# Fitting a nanobody to a cupin domain

A valine sits on a strand of this target with its backbone free to accept a hydrogen-bonding partner, flanked by alanines and close to a patch of larger hydrophobic side chains. The target is a cupin type-1 domain-containing protein from the fabid plants, and the binder is a 123-residue nanobody. All the structures and changes in binding described here come from computation, not experiment.

Target sequence: MIWFYGAVTCASLHVGEIRPGKLRGNHRHHDCNETFVIWGAATKFRLENNEVADNGYAEVTIGKDEVAVAASPSHKAHALINVDPIRSTFIIGCQDSVISYNASSSDFNVWKDL

Starting nanobody: QVQLVESGGGLVQAGGSLRLSCAASGRTSSFLNMAWFRQAPGKEREFVAAVTLAGSTEYADSVKGRFTISRDNAKNTVFLQMNSLKPEDTAVYYCAASYVGTRRLRPDSYGYWGQGTQVTVSS

Predicted complex (target, then binder):
């Protein structure tokens, strides 16, 4: 069971597939928190942490046989990176408010190594 | 953004007690998992205890019944109450945290680490 973490507010819901070697995200939202449910493939979750450096980050690898919940707070950049050679990563994502699509609400292409 | 800072370590006689604390710097969302690990000289870092945002706990067999983990979700703070301490509990104790909730209690499940606090138990 993976819902040890309580209820989430979900104003916007999305589902996605990340094919082998591909990524989603590499961006920062200023006006919402996101919560992901992630499964299917070996996947890295990267979250900004500028305490360590400009565009610094913390990174956790989710195993191919795990189901995980990941929290991406507002103002922190995130990425989901499928590092599995053959499996797809699947996600269900919830945003706790409707994001604005103008440039002032989100930053894109945060990490150049991705 | 986020830095974990441990406190409460020190020297104590066998049979004694210590309480460790670890707080996240700055204002940030609650971590999904918080945990304590420890590393004795010449040994690998080992799991001690973990607690989820919902309060579910897990302990290494070597500390079960003697150590209690707890957290304050509003302050993003985790505690380790260590009772009936033994010389083999001597180690650097590390606070760890993650925004990823999974069943893994290995160090690679945690993206945030403190600098560690020394606990020394004399016989």
């Amino acid at each position: 069971m993976i819902w040890f973490y309580g209820a989430v507010t979900c104003a916007s819901l999305h589902v996605g597939e990340i094919r082998p070697g591909k990524l989603r995200g590499n961006h920062r939202h200023h006006d919402c928190n996101e919560t992901f449910v992630i499964w299917g493939a070996a996947t890295k979750f990267r979250l900004e942490n500028n305490e360590v450096a400009d565009n610094g980050y913390a990174e956790v690898t989710i195993g191919k046989d795990e189901v995980a919940v990941a929290a991406s707070p507002s103002h922190k950049a995130h990425a989901l990176i499928n590092v599995d050679p053959i499996r797809s990563t699947f996600i269900i994502g919830c945003q706790d408010s409707v994001i604005s699509y103008n440039a002032s609400s989100s930053d894109f292409n945060v990490w150049k190594d991705l | 953004q986020v830095q974990l800072v441990e406190s409460g370590g020190g020297l104590v006689q066998a049979g004694g007690s210590l309480r460790l604390s670890c707080a996240a710097s700055g204002r940030t969302s609650s971590f999904l998992n918080m945990a304590w690990f420890r590393q004795a000289p010449g040994k690998e870092r080992e799991f001690v205890a973990a607690v989820t945002l919902a309060g579910s706990t897990e302990y290494a067999d070597s500390v079960k019944g003697r150590f209690t983990i707890s957290r304050d979700n509003a302050k993003n703070t985790v505690f380790l109450q260590m009772n009936s301490l033994k010389p083999e509990d001597t180690a650097v104790y590390y606070c760890a945290a993650s925004y990823v909730g999974t069943r893994r209690l290995r160090p690679d499940s945690y993206g945030y680490w403190g600098q560690g606090t020394q606990v020394t138990v004399s016989s």

Numbering runs sequentially along each chain, with no antibody scheme. That valine is the target's V69. In the starting model, the binder's CDR3 runs alongside it, with backbone hydrogen bonds from G101 to V69 and from Y99 to A71. The binder's V100 lies against the target's F45, V60 and I62, while L32 in CDR1 covers V69, A70 and A71. CDR2 meets the target's N-terminal loop at F4 and Y5. Each variant is built on the baseline, the best design so far, and compared with it.

Variant 1. Relative to the baseline, V100I + S109R makes the nanobody a poorer predicted binder. Both positions are in CDR3, where V100 rests on the target's F45, V60 and I62 and S109 only grazes V60. Both replacements add bulk near V60, but the variant has no reliable modelled pose, so the contacts cannot explain the drop.

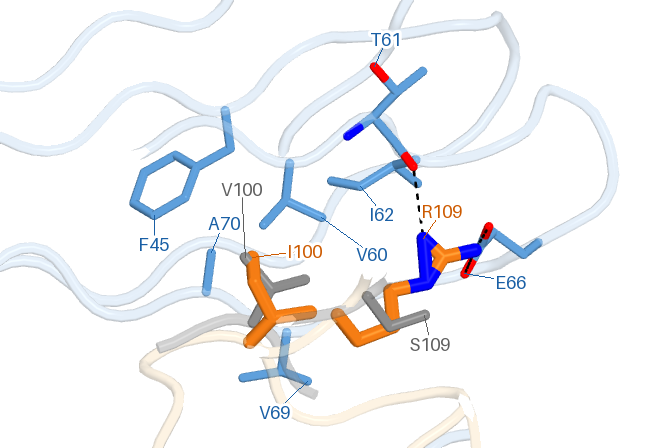
V100I + S109R near the target's F45, V60, I62 and E66, with old side chains in gray, new ones in orange and target residues in blue. Here and below, any dashes link polar atoms that lie close in one sampled model; the text goes by what most predictions agree on, which may be fewer bonds.

Variant 2. Next is T52S + L53W + Y99R, predicted to be far looser than the baseline. In CDR2, T52 leans on the target's Y5 and L53 brushes it. Y99 lies against the target's L47, A71 and P73, a nonpolar surface that offers little to a charged arginine. That makes Y99R a plausible cause, though it is not isolated and no dependable pose emerges.

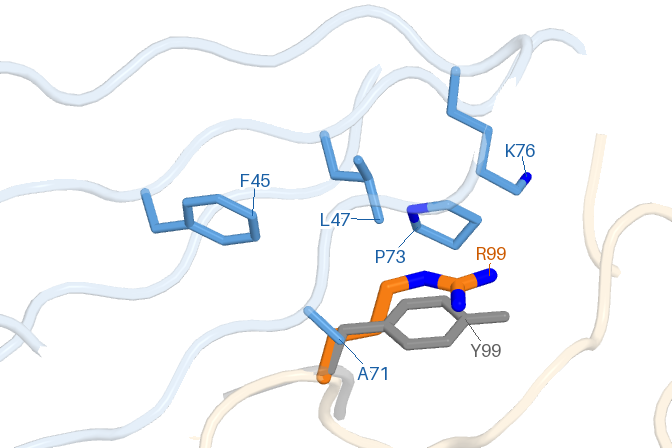
Y99R, laid onto the earlier design's pose, with the target's L47, A71 and P73.

Variant 3. In the prediction, L32G + L53F + T102V + S109N leaves the nanobody binding much less tightly. Glycine removes the leucine side chain that covers the target's V69 to A71, and valine cannot repeat T102's hydrogen bond to the target's E66. L53 and S109 have only marginal contacts to lose. With the pose uncertain, either larger loss could be responsible.

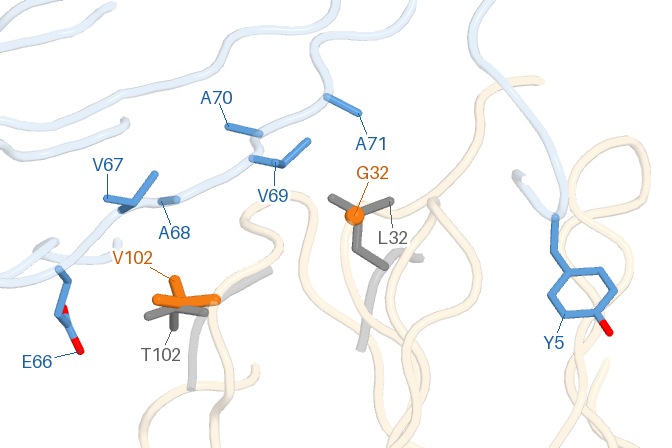
T102V and L32G beside the target's E66, V69, A70 and A71.

Variant 4. Against the baseline, L32A + S98G + G111D gives a much poorer predicted binder, with no settled pose. Alanine is probably too short to replace leucine on the target strand. In CDR3, S98 skims the target's V60, and G111 skims A58, E59 and V60. An aspartate near E59 might be repelled, and a glycine at 98 might loosen the loop.

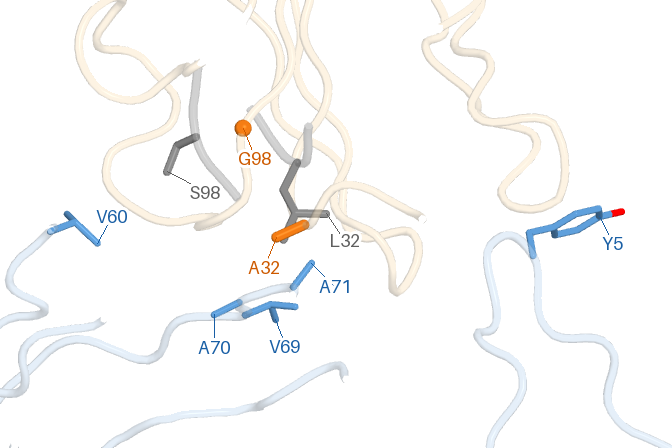
L32A and S98G with the target's V60, V69, A70 and A71.

Variant 5. Now F31L + L53W + G101V, expected to be looser than the baseline. F31 in CDR1 has no consistent target contact, L53 is at the edge of the target's Y5, and G101 bonds to V69 through its backbone, which valine could also do. The new pose is unreliable, and the old contacts offer no clear explanation.

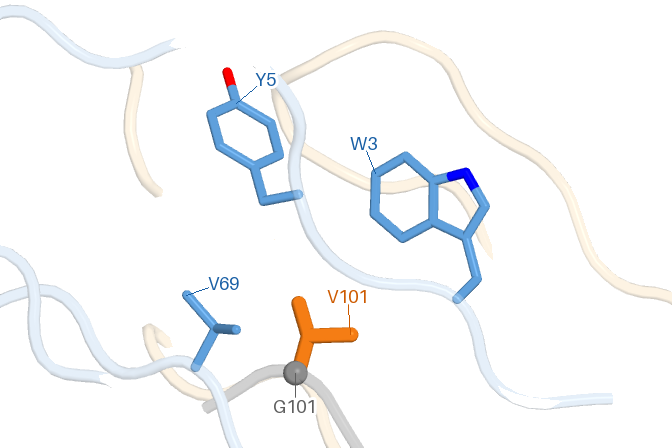
G101V next to the target's W3, Y5 and V69.

Variant 6. Y99F is predicted to leave the nanobody binding about as tightly. Phenylalanine keeps the packing against the target's L47 and A71 and the backbone bond to A71, losing the contact with P73. The tyrosine hydroxyl therefore seems dispensable here. The baseline keeps Y99.

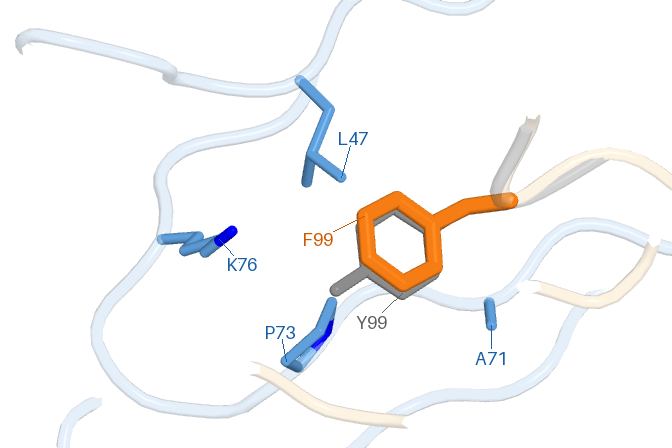
Y99F among the target's L47, A71, P73 and K76.

Variant 7. Compared with the baseline, Y99N + D108E makes a far weaker predicted binder, and its placement is uncertain. D108 in CDR3 hardly reaches the target's V60, and glutamate retains its charge. The likelier cause is asparagine, small and polar, replacing the ring on the target's L47, A71 and P73.

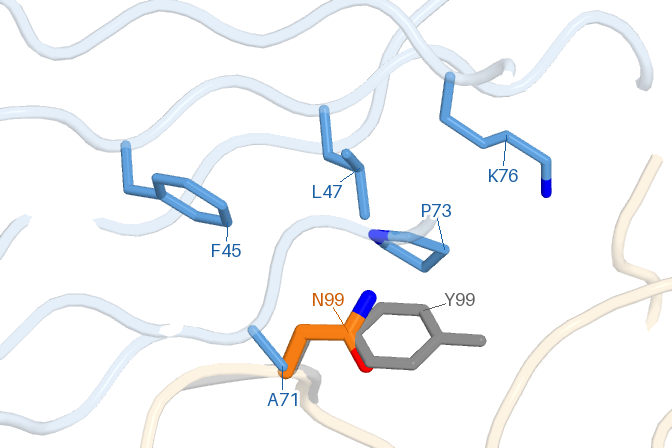
Y99N with the target's F45, L47, A71 and P73.

Variant 8. Consider N33D + G111R, computed to be far looser than the baseline. N33 in CDR1 only brushes the target's Y5, and G111 lies lightly against A58 to V60. Both become charged, and arginine may be too large for a spot that held glycine. No trustworthy pose is available to check this.

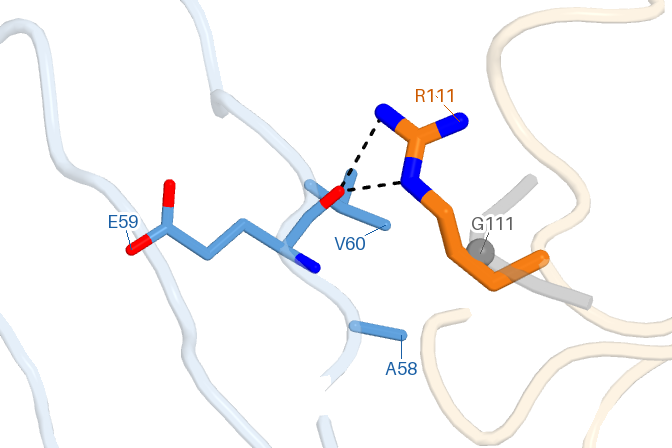
G111R beside the target's A58, E59 and V60.

Variant 9. By prediction, L53W + S56T + V100I + G101V leaves the nanobody binding more tightly, and this becomes the baseline. W53 now lies on the target's G6 and V69, and T56 in CDR2 just reaches W3. I100 keeps F45, V60 and I62 and adds A68 and A70, while V101 preserves the backbone bond to V69. Elsewhere, the binder's G111 gains a backbone bond to N49, Q3 leaves E51 and Y112 leaves A58. Fuller hydrophobic packing may explain the gain, but W53, I100 and V101 all appeared in losing variants, so the combination seems to matter.

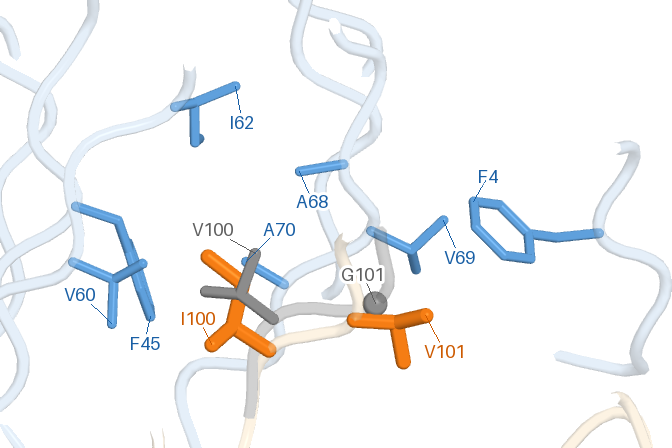
V100I and G101V against the target's F45, V60, I62, A68, V69 and A70.

Variant 10. Relative to the new baseline, G111A makes an equivalent predicted binder and is not kept. The backbone bond to the target's N49 gives way to glancing contacts with N49 and A58. The binder's R104 loses a salt bridge to the target's E66, while R103 moves against that residue. There appears to be room for a methyl group at 111.

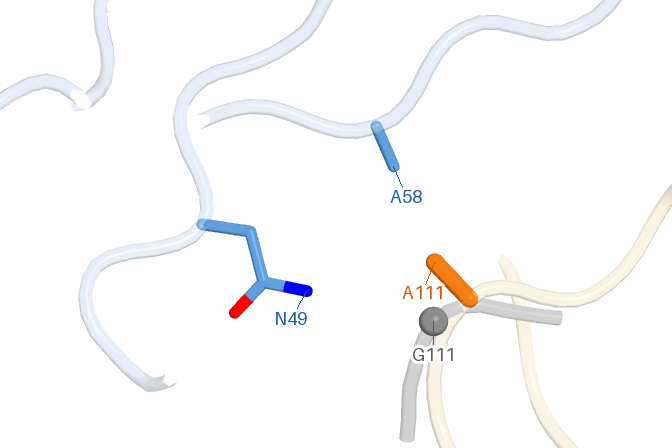
G111A near the target's N49 and A58.

Variant 11. Then comes S98Q + S109R, predicted to be much looser than the baseline. S98 has no lasting target contact, and S109 still just skims the target's V60. Glutamine might disturb the shape of CDR3 beside Y99, but without a credible pose the contacts leave this unexplained.

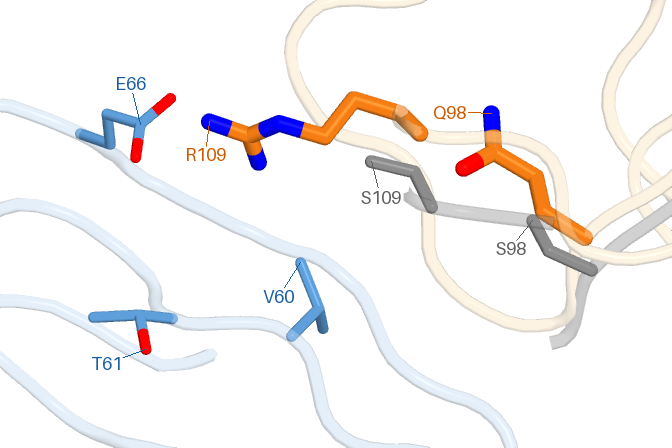
S109R and S98Q with the target's V60, T61 and E66.

Variant 12. R27L + L32A + Y99F + Y112F is expected to leave the nanobody binding far less tightly, and it yields no firm pose. R27 in CDR1 makes no regular target contact, and Y99F was neutral alone on the starting design. Suspicion falls on L32A, which shrinks the cover over the target's V69 to A71, and Y112F, which removes the hydroxyl from a CDR3 residue that hydrogen-bonds to the target's K76.

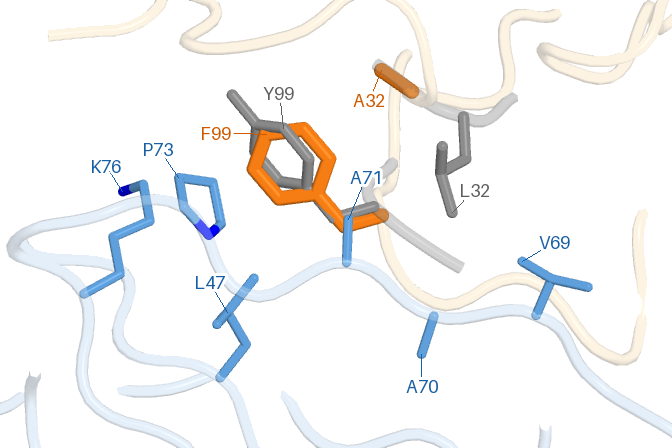
Y99F and L32A, laid onto the earlier design's pose, with the target's L47, V69, A71 and K76.

Variant 13. Measured only in computation against the baseline, S109R alone makes an equivalent binder and is not kept. Arginine turns a slight touch on the target's V60 into real packing, hydrogen-bonds to the T61 backbone and forms a salt bridge with E66. However, the binder's R104 loses its own bridge to E66 as R103 moves in, so the changes may cancel. This also points to S98Q as the trouble in variant 11.

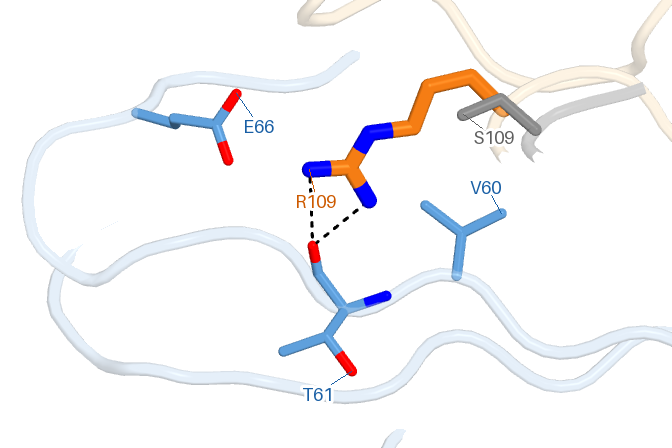
S109R with the target's V60, T61 and E66.

Variant 14. Take T52S + A54G + E58K, predicted to be tighter than the baseline and carried forward. All are in CDR2. S52 picks up a faint contact with the target's Y5, G54 trades alanine's packing on Y5 for light touches on Y5 and G6, and position 58 has no stable contact before or after. These contacts do not explain the gain, though smaller side chains might help the loop around W53 settle.

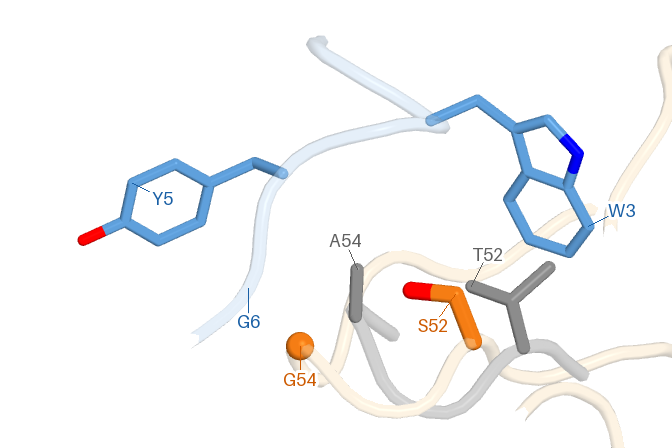
A54G and T52S by the target's W3, Y5 and G6.

Variant 15. In the model, L32M + V51W + Y99V + T102I leaves the nanobody binding much less tightly, with an unresolved pose. Valine removes the ring from the target's L47, A71 and P73, methionine reshapes the contact with V69 to A71, and isoleucine replaces a polar residue resting on A68. V51 in CDR2 has no steady partner on the target, but tryptophan there could strain the nanobody itself. Hydrophobicity alone does not seem to be enough.

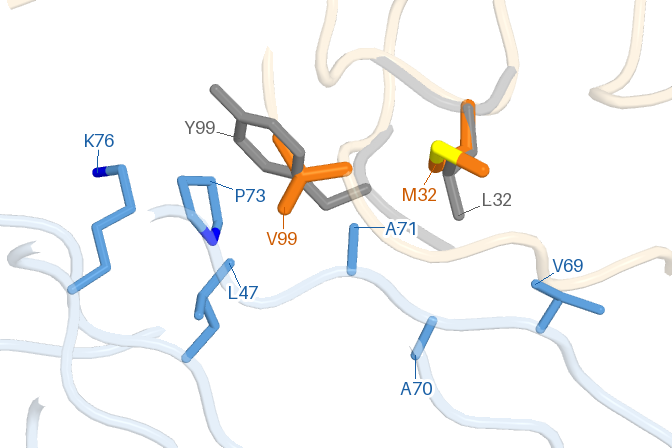
Y99V and L32M, laid onto the earlier design's pose, with the target's L47, V69, A71 and P73.

Variant 16. Set beside the baseline, T56S + Y99F + I100D + R104F makes a far poorer predicted binder, again without a reliable pose. T56S, near the target's W3, and Y99F are mild changes. I100D puts a charge into the hydrophobic patch of F45, V60 and I62, and R104F gives up the salt bridge to E66 and a hydrogen bond to the T61 backbone. Either could be costly.

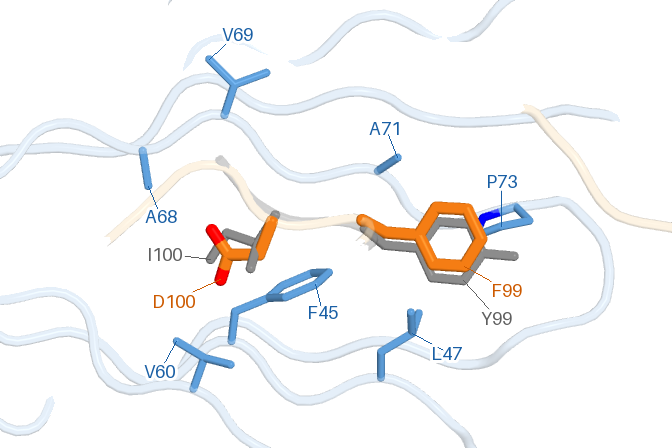
Y99F and I100D, laid onto the earlier design's pose, with the target's F45, L47, V60 and A71.

Variant 17. Here is T102S + G111A, computed to be tighter than the baseline, which it replaces. S102 sits on the target's A68 just as threonine did. G111 has no steady contact in the outgoing baseline, and alanine lightly meets N49 and A58. The binder's T56 also gains packing on F4. G111A was neutral earlier, which hints at the serine, but the background has changed and the credit stays shared.

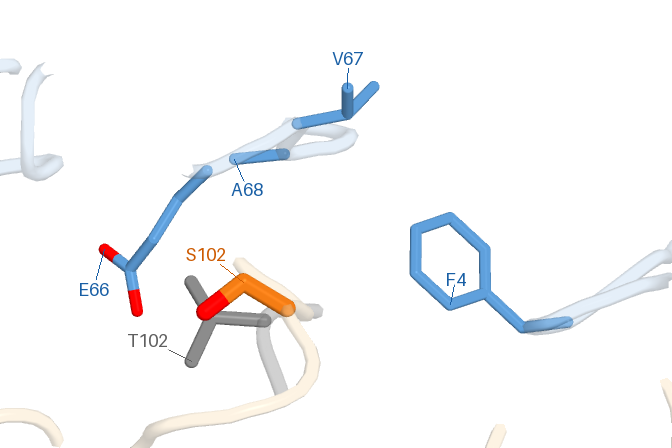
T102S with the target's F4, E66, V67 and A68.

Variant 18. On this background, S109R is predicted to leave the nanobody binding more tightly, and it is kept. As in variant 13, arginine lies on the target's V60, bonds to the T61 backbone and pairs with E66. This time the binder's R104 holds its salt bridge, and S102 gains a hydrogen bond and packing with E66. That larger network probably outweighs the loss of the binder's V2 backbone bond to E51 and of I100's contact with A70.

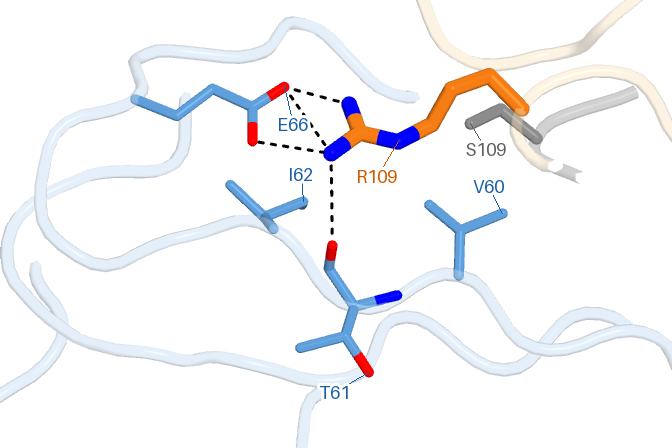
S109R beside the target's V60, T61, I62 and E66.

Variant 18 is the best design overall, with a confidently modelled interface and far better predicted binding than the start. It carries T52S + L53W + A54G + S56T + E58K + V100I + G101V + T102S + S109R + G111A.

Final nanobody: QVQLVESGGGLVQAGGSLRLSCAASGRTSSFLNMAWFRQAPGKEREFVAAVSWGGTTKYADSVKGRFTISRDNAKNTVFLQMNSLKPEDTAVYYCAASYIVSRRLRPDRYAYWGQGTQVTVSS

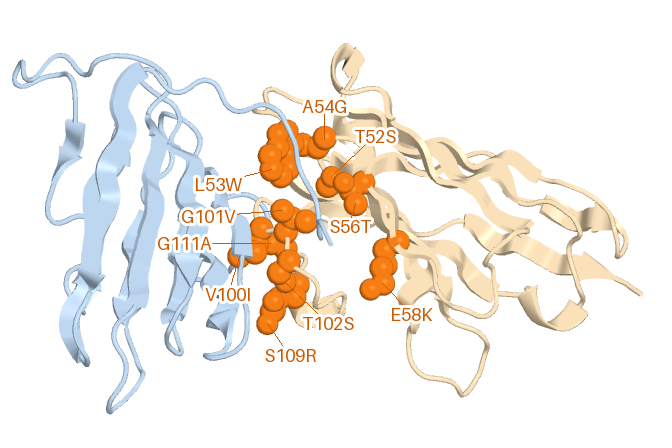
The whole final complex, with the target in pale blue, the binder in pale orange and side chains that differ from the start as orange spheres.

The predictions favor a CDR3 that pairs its backbone with the target's V69 and A71 through binder positions 101 and 99. Around that pairing, they favor an aromatic ring at 99 for L47 and A71, a branched hydrophobic residue at 100 for F45 and V60, and leucine at 32 over the strand. Valine at 101 and tryptophan at 53, which arrived together, cover V69 and the N-terminal loop, with small residues flanking the tryptophan.

At the polar edge, the preferred arrangement surrounds the target's E66 with arginines at 104 and 109 and serine at 102, while Y112 hydrogen-bonds to E51 and K76. The arginine at 109 seems to help only when it adds to R104's salt bridge without displacing it.

The predictions argue against shrinking L32, losing the ring at 99, placing a charge at 100 or 111, and changing S98. Those warnings all come from variants with several replacements, so they mark likely risks more than proven causes.